# Mutating a minibinder against a bacterial rhodanese-related sulfurtransferase

The target, a bacterial rhodanese-related sulfurtransferase or one domain of it: MSNLLTSLQNWYKSKCDGVWEHSYGIEIDTLDNPGWRVSLSGENNKKNINIFLERSDKNWVSIKADSNEFVAYGGIDNLDEMLHHALIWIKNEKIVLDD

The starting binder, 94 residues long: SKKREGRLIPIFATLLWLIRRLREAGQNEIAEEVREIALLAMDLVIGKAGSIKATLEEIRDRAKEVLENNGNLPEDVREKLKELIEAVEKEIAQ

The two are predicted to dock like this:
Amino acid sequence: MSNLLTSLQNWYKSKCDGVWEHSYGIEIDTLDNPGWRVSLSGENNKKNINIFLERSDKNWVSIKADSNEFVAYGGIDNLDEMLHHALIWIKNEKIVLDD
Amino acid sequence: SKKREGRLIPIFATLLWLIRRLREAGQNEIAEEVREIALLAMDLVIGKAGSIKATLEEIRDRAKEVLENNGNLPEDVREKLKELIEAVEKEIAQ
């Protein structure tokens, strides 16, 4: 089992408060051409990500994330890489504004 | 947006196949043109395009230009470009 799955579980657990999980969460789906989609929603103040790497028909990623939402698409071989980027996004915040 | 996403993912996948196939054929300049089209298609998939129709039309027009301006493309590339254009035109006609 990958440490990635435990880390995603811990993130989801940390976000759940009885309200947030009715609107936000994690989606991992298969694509019919083939590949994966990974989305995480319900964050704030995260760094933008814009990655597009096309290595082969089975090995590619397209990742776009903003301060609130992470969305990744990838080839059949790329699920682990996509989840790794999601965990980086969870941990990387924009410049903190003064309170 | 999941409904549109499901229709647009095959378009994007065809663009990725084209990029790879063109690079294998030594057609790197054309592959870069198609890569620019793939970036437009991904903006549609993720819902970040400023205008859905205008972006679809740009994808169609650029794909047509690739097909029309490059008479020596491998036959499988030409067929895939035609399939791509048809799929995009169907989306525009929604």
């Amino acid at each position: 089992m990958s440490n990635l799955l435990t880390s995603l579980q811990n993130w989801y657990k940390s976000k759940c408060d009885g309200v947030w999980e009715h609107s936000y969460g994690i989606e991992i789906d298969t694509l019919d051409n083939p590949g994966w989609r990974v989305s995480l929603s319900g964050e704030n103040n995260k760094k933008n990500i814009n990655i597009f790497l096309e290595r082969s028909d089975k090995n590619w990623v397209s990742i776009k994330a903003d301060s609130n939402e992470f969305v990744a698409y990838g080839g059949i071989d790329n699920l682990d890489e996509m989840l790794h980027h999601a965990l980086i996004w969870i941990k990387n915040e924009k410049i903190v504004l003064d309170d | 947006s999941k409904k549109r996403e499901g229709r647009l993912i095959p378009i994007f996948a065809t663009l990725l196949w084209l990029i790879r196939r063109l690079r294998e054929a030594g057609q790197n300049e054309i592959a870069e043109e198609v890569r620019e089209i793939a970036l437009l298609a991904m903006d549609l998939v993720i819902g970040k395009a400023g205008s859905i129709k205008a972006t679809l039309e740009e994808i169609r027009d650029r794909a047509k230009e690739v097909l029309e301006n490059n008479g020596n493309l491998p036959e499988d590339v030409r067929e895939k470009l035609k399939e791509l254009i048809e799929a995009v035109e169907k989306e525009i006609a929604q």

The binder lays helices 1 and 2 across the target's strands. There the target offers aromatic Phe52, Trp60 and Tyr73 and the small Ser62, bordered by charged Arg37, Glu54, Lys64 and Asp66.

All structures and binding changes come from computational prediction, not measurement. Each candidate mutates the best binder so far, called the baseline.

## Met42Val

Met42, on helix 2, rests against target Ser62 and Tyr73. The Met42Val variant has lower predicted affinity than the baseline. It cannot be placed reliably on the target, but valine is probably too short here, and its branching suits a helix less well.

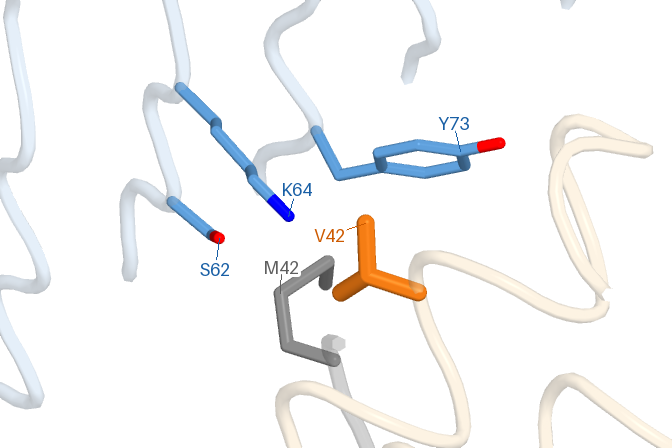
Met42Val is shown with target Ser62, Lys64 and Tyr73, with the old side chain gray, the new one orange and target residues blue. Dashes in these pictures mark polar contacts in a single prediction; the text goes by what most predictions agree on, which may be fewer bonds.

## Leu16Asp, Asp43Ala and Ile46Ala

Leu16 touches target Phe52 and Trp60, Asp43 forms a salt bridge with target Lys64, and Ile46 meets target Lys64 and Tyr73. Together the mutations hurt modelled binding. No dependable pose emerges; lost nonpolar contact and the missing charge pair may both contribute.

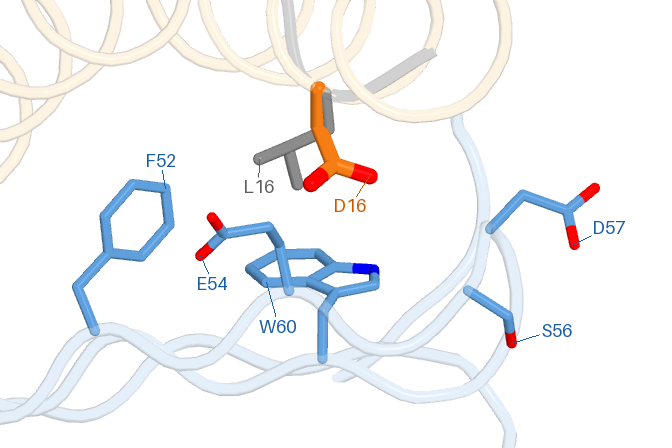
Leu16Asp is overlaid on the baseline pose beside target Phe52, Glu54 and Trp60.

## Glu5Ile

Glu5, on helix 1, pairs with target Arg37 and hydrogen-bonds to target Tyr73. Glu5Ile is predicted to make a poorer binder. Its placement is uncertain, but isoleucine can supply neither polar interaction, a likely cause.

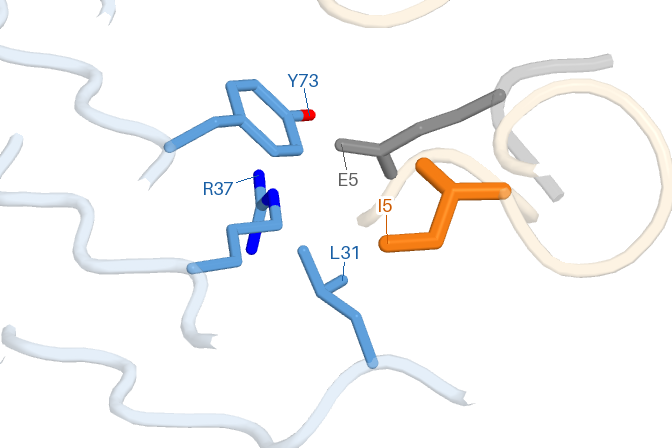
Glu5Ile is shown with target Leu31, Arg37 and Tyr73.

## Phe12Ala, Arg35Ala and Asp43Glu

Phe12 lies against target Phe52 and Trp60. Arg35 hydrogen-bonds to the target's Phe52 backbone and pairs with its Glu54, while Asp43 pairs with its Lys64. Computed affinity falls, and the pose is unresolved. Removing two large side chains plausibly matters, though the longer acid could also play a part.

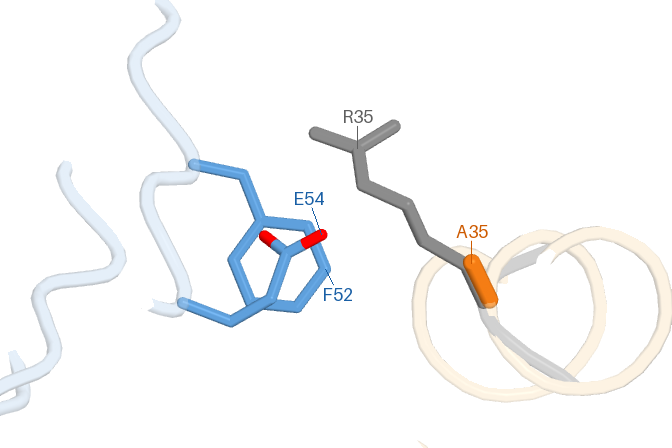
Arg35Ala is overlaid on the baseline pose beside target Phe52 and Glu54.

## Met42Gly and Asp43Pro

Met42 contacts target Ser62 and Tyr73, and its neighbor Asp43 reaches target Lys64. This pair of mutations weakens predicted binding and yields no trustworthy pose. Glycine and proline both tend to destabilize helices, so helix 2 may suffer along with its contacts.

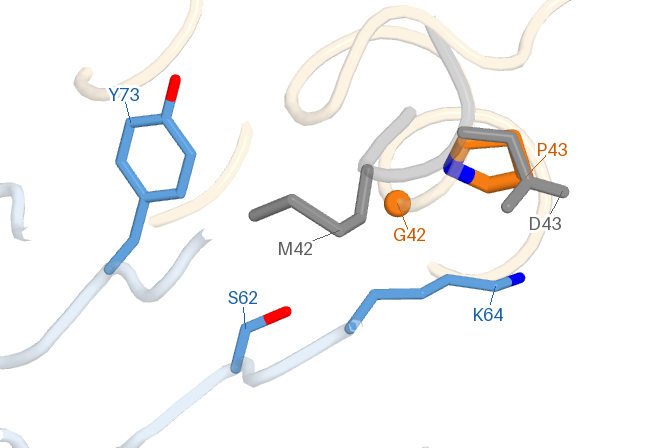
Met42Gly and Asp43Pro are shown with target Ser62, Lys64 and Tyr73.

## Ala38Gly and Asp43Glu

Ala38 sits against target Phe52, and Asp43 bridges to target Lys64. The candidate is expected to bind less well than the baseline. Without a reliable pose, the cause could be the lost methyl group, a looser helix or a misplaced charge.

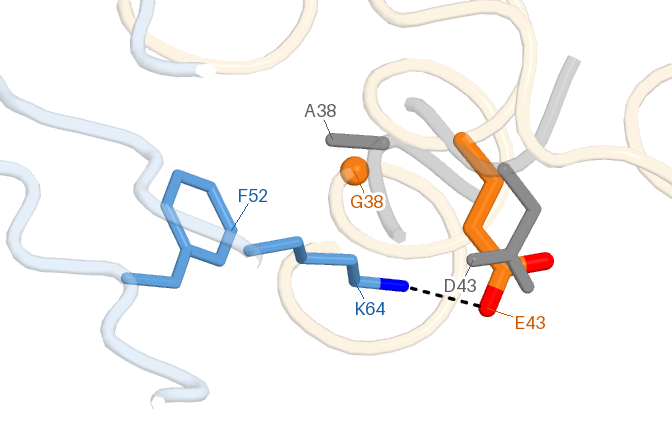
Asp43Glu and Ala38Gly are shown with target Phe52 and Lys64.

## Leu39Val, Asp43Lys and Ile46Val

Leu39 touches target Phe52, Asp43 pairs with target Lys64, and Ile46 leans on that lysine and target Tyr73. This variant's predicted affinity is lower, and its position is unclear. The valines shorten the binder's reach, and the new lysine may repel target Lys64.

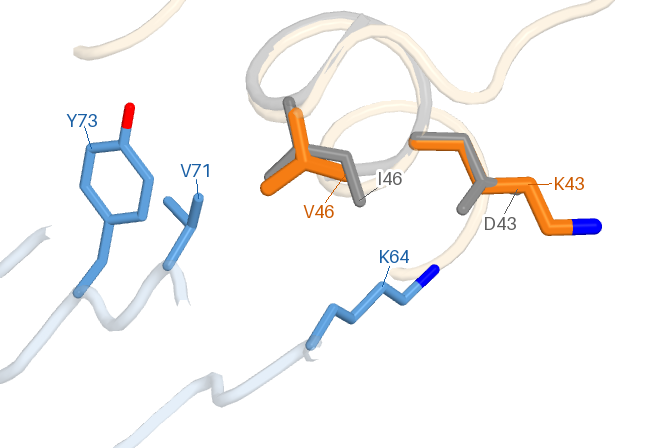
Ile46Val and Asp43Lys are overlaid on the baseline pose beside target Lys64, Val71 and Tyr73.

## Ala38Asp

Ala38, which contacts target Phe52, now changes alone. Aspartate hurts modelled binding, so the starting design remains the baseline. No firm pose is available, but pressing a carboxylate against an aromatic ring probably costs it favorable contact with water.

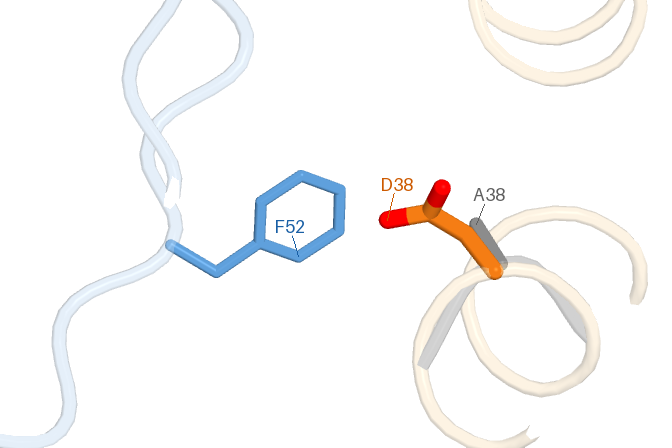
Ala38Asp is overlaid on the baseline pose beside target Phe52.

## Met42Phe

Met42, lying over target Ser62 and Tyr73, becomes aromatic. Met42Phe is predicted to make a far better binder and becomes the baseline. The ring keeps both contacts and adds target Ile63. A large, rigid side chain seems to fill this space more completely, consistent with the loss seen for valine.

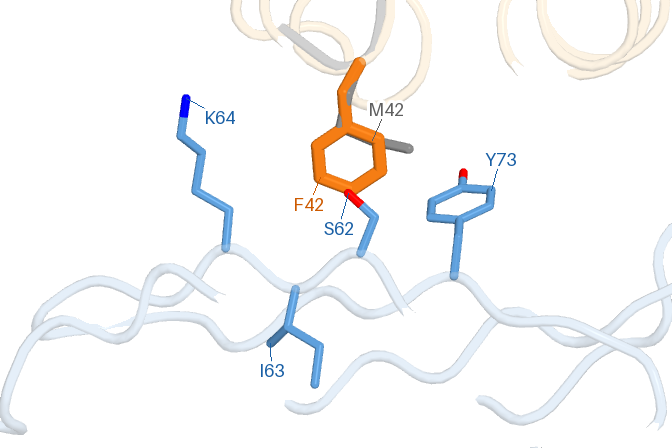
Met42Phe is shown with target Ser62, Ile63, Lys64 and Tyr73.

## Leu16Asn and Leu39Lys

Both leucines touch target Phe52, and Leu16 also meets target Trp60. The variant has higher computed affinity, and both mutations carry forward.

Asn16 now lies against target Glu54, while Lys39 keeps contact with target Phe52, presumably through its hydrocarbon stem. Binder Phe42 gains contact with that ring as binder Phe12 and Arg35 lose it, and binder Arg23 no longer nestles against target Glu54. These exchanges do not clearly explain the gain.

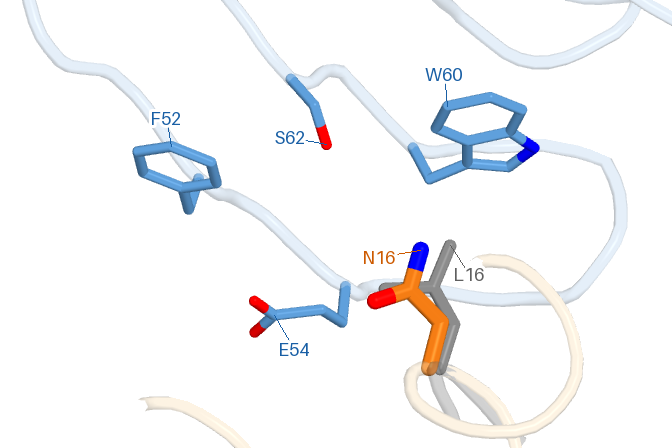
Leu16Asn is shown with target Phe52, Glu54, Trp60 and Ser62.

## Val45Ile

Val45, late in helix 2, touches target Tyr73. Val45Ile helps predicted binding and joins the baseline. Isoleucine has the same partner, so its extra carbon probably just covers the ring better.

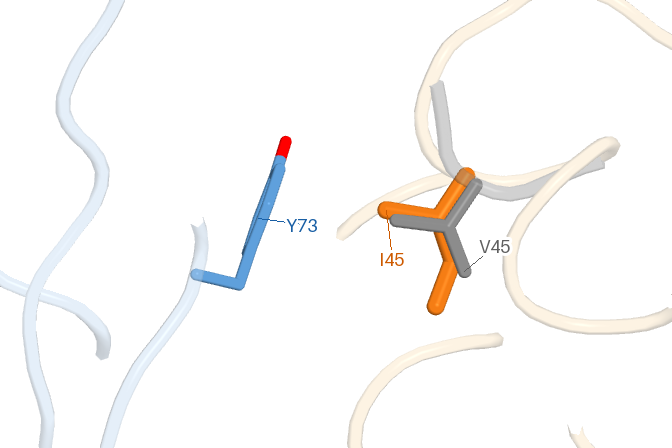
Val45Ile is shown with target Tyr73.

## Asn16Phe, Arg23Lys and Lys39Glu

Asn16 touches target Glu54, Arg23 forms a salt bridge with it, and Lys39 rests on target Phe52. The combination is predicted to give a poorer binder and is dropped.

All the new residues keep those partners, and Phe16 adds target Trp60. However, binder Arg35 loses close contact with target Glu54, and binder Lys48 loses a salt bridge to target Glu69. These indirect losses may outweigh the added aromatic contact.

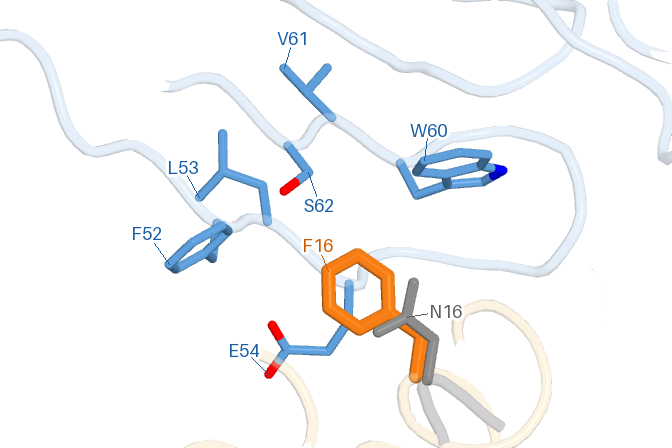
Asn16Phe is shown with target Phe52, Leu53, Glu54, Trp60, Val61 and Ser62.

## Ile9Gly and Asp43Ser

Ile9 contacts target Leu31, Asn33 and Tyr73, and Asp43 still pairs with target Lys64. Predicted affinity is far lower, with no dependable pose. Glycine likely leaves a gap and loosens helix 1, while serine cannot form the salt bridge.

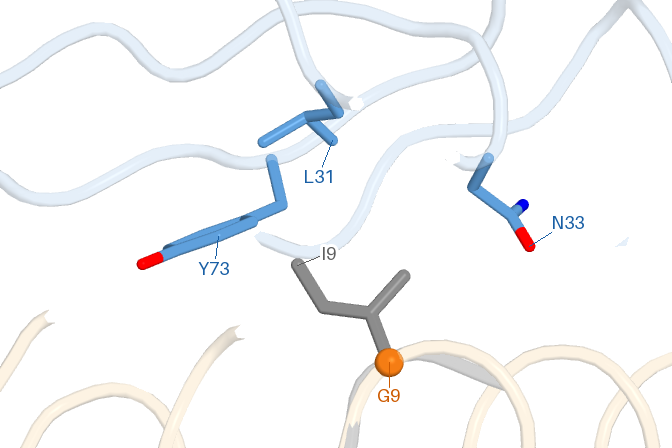
Ile9Gly is overlaid on the baseline pose beside target Leu31, Asn33 and Tyr73.

## Gly6Gln, Ile9Val and Phe12Leu

Gly6 has no consistent partner, Ile9 meets target Leu31, Asn33 and Tyr73, and Phe12 now touches target Trp60 and Ser62. Together the mutations help modelled binding and enter the baseline.

The binder shifts. Gln6 hydrogen-bonds to the target's Asp32 backbone, Val9 meets target Trp60 and Tyr73, and Leu12 meets target Ser62 and Tyr73. Binder Pro10, Ala13 and Asn16 gain target Asn33, Trp60 and Phe52, respectively. Binder Ile19 leaves target Glu54, and binder Arg20 leaves target Arg55 and Ser56. Smaller side chains and a new hydrogen bond may seat helix 1 better, but no single mutation can take the credit.

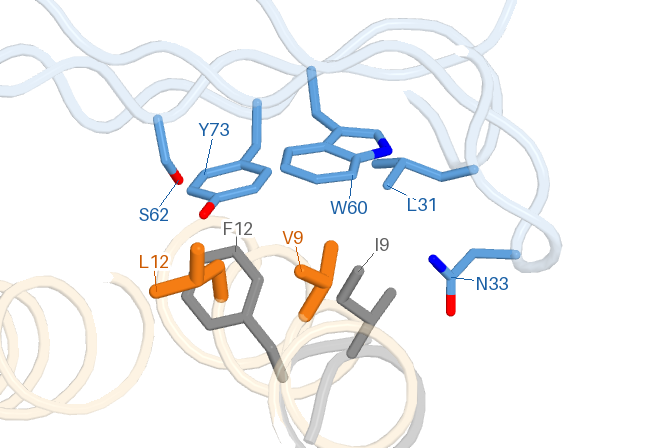
Ile9Val and Phe12Leu are shown with target Leu31, Asn33, Trp60, Ser62 and Tyr73.

## Pro10Ala

Pro10, within helix 1, rests against Asn33 in a target loop. Pro10Ala is predicted to make a much poorer binder and is discarded.

Alanine only grazes target Asn33, and binder Gln6 loses its hydrogen bond. Binder Val9 trades target Trp60 for Asn33, binder Leu12 trades target Ser62 for Trp60, and binder Ile19 regains target Glu54. Although alanine usually suits helices better, proline may set a local shape that fits this loop.

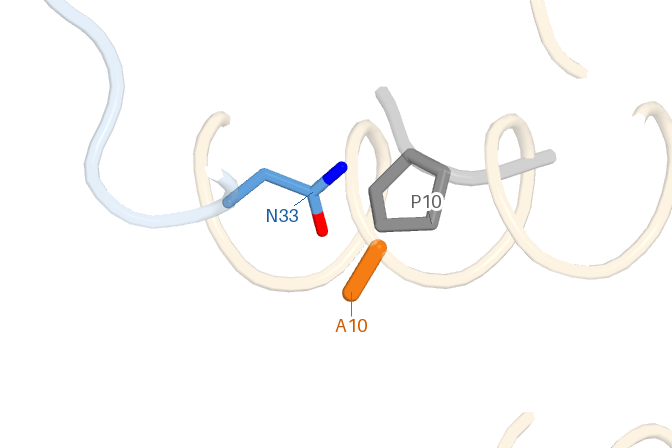
Pro10Ala is shown with target Asn33.

## Arg20Met, Lys39Gly and Lys48Arg

Arg20 holds target Glu54 through a salt bridge and a backbone hydrogen bond. Lys39 touches target Asn50 and Phe52, and Lys48, in a loop, pairs with target Asp66 and Glu69. Computed affinity drops sharply, so the baseline stands.

Arg48 preserves the salt bridges, but Met20 and Gly39 scarcely reach the target, and binder Arg35 loses its hydrogen bond to the target's Asn50 backbone. Positions 20 and 39 are the likelier causes, though neither is tested alone.

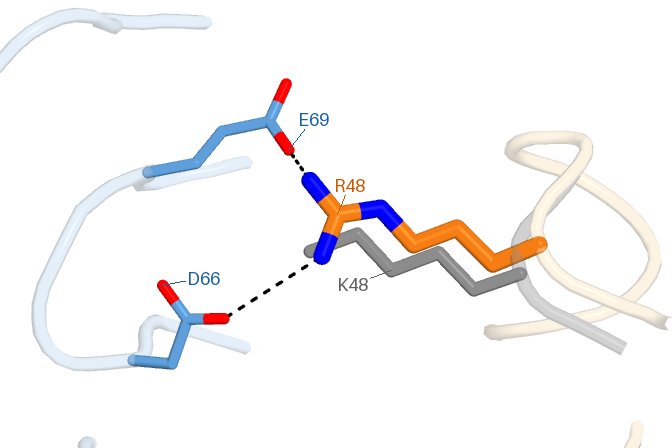
Lys48Arg is shown with target Asp66 and Glu69.

## The resulting design

The best design overall is: SKKREQRLVPILATLNWLIRRLREAGQNEIAEEVREIAKLAFDLIIGKAGSIKATLEEIRDRAKEVLENNGNLPEDVREKLKELIEAVEKEIAQ

It carries Gly6Gln, Ile9Val, Phe12Leu, Leu16Asn, Leu39Lys, Met42Phe and Val45Ile. Its predicted binding is far better than the start's, and its interface is modelled with confidence.

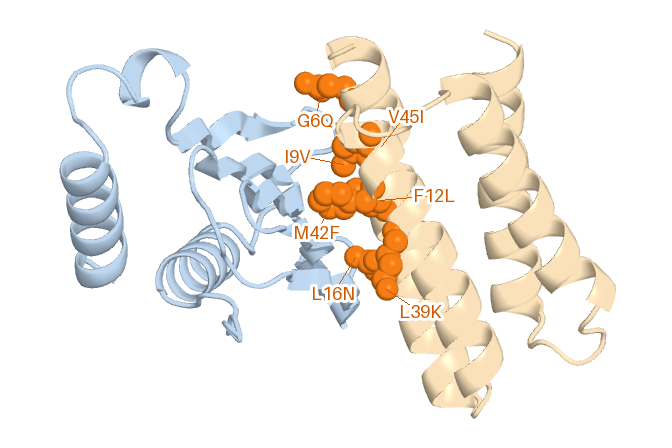
The final complex is shown with the target pale blue, the binder pale orange and the side chains that differ from the start as orange spheres.

## What this target wants from a binder

The predictions favor generous nonpolar coverage around target Tyr73. Phenylalanine at binder position 42 and isoleucine at 45 have the clearest support, each from a single mutation, and binder Ile46 extends the patch. Against target Phe52, they favor alanine over aspartate at binder position 38, alongside lysine at 39.

On helix 1, they favor Pro10 and, as a group, Gln6 with the modestly sized Val9 and Leu12. Binder position 16 accommodates a neutral polar residue: in the final model, Asn16 hydrogen-bonds to target Ser62 and the backbone of target Leu53 and Val61.

Around the edge, the favored design matches charges: binder Glu5 with target Arg37, binder Arg20 with target Glu54, binder Asp43 with target Lys64, and binder Lys48 with target Asp66 and Glu69. Of these, only Glu5 is tested alone.

The predictions argue against shrinking binder position 42, or placing isoleucine at 5 or alanine at 10. Every candidate that puts glycine into an interface helix also fares worse, although always in company with other mutations.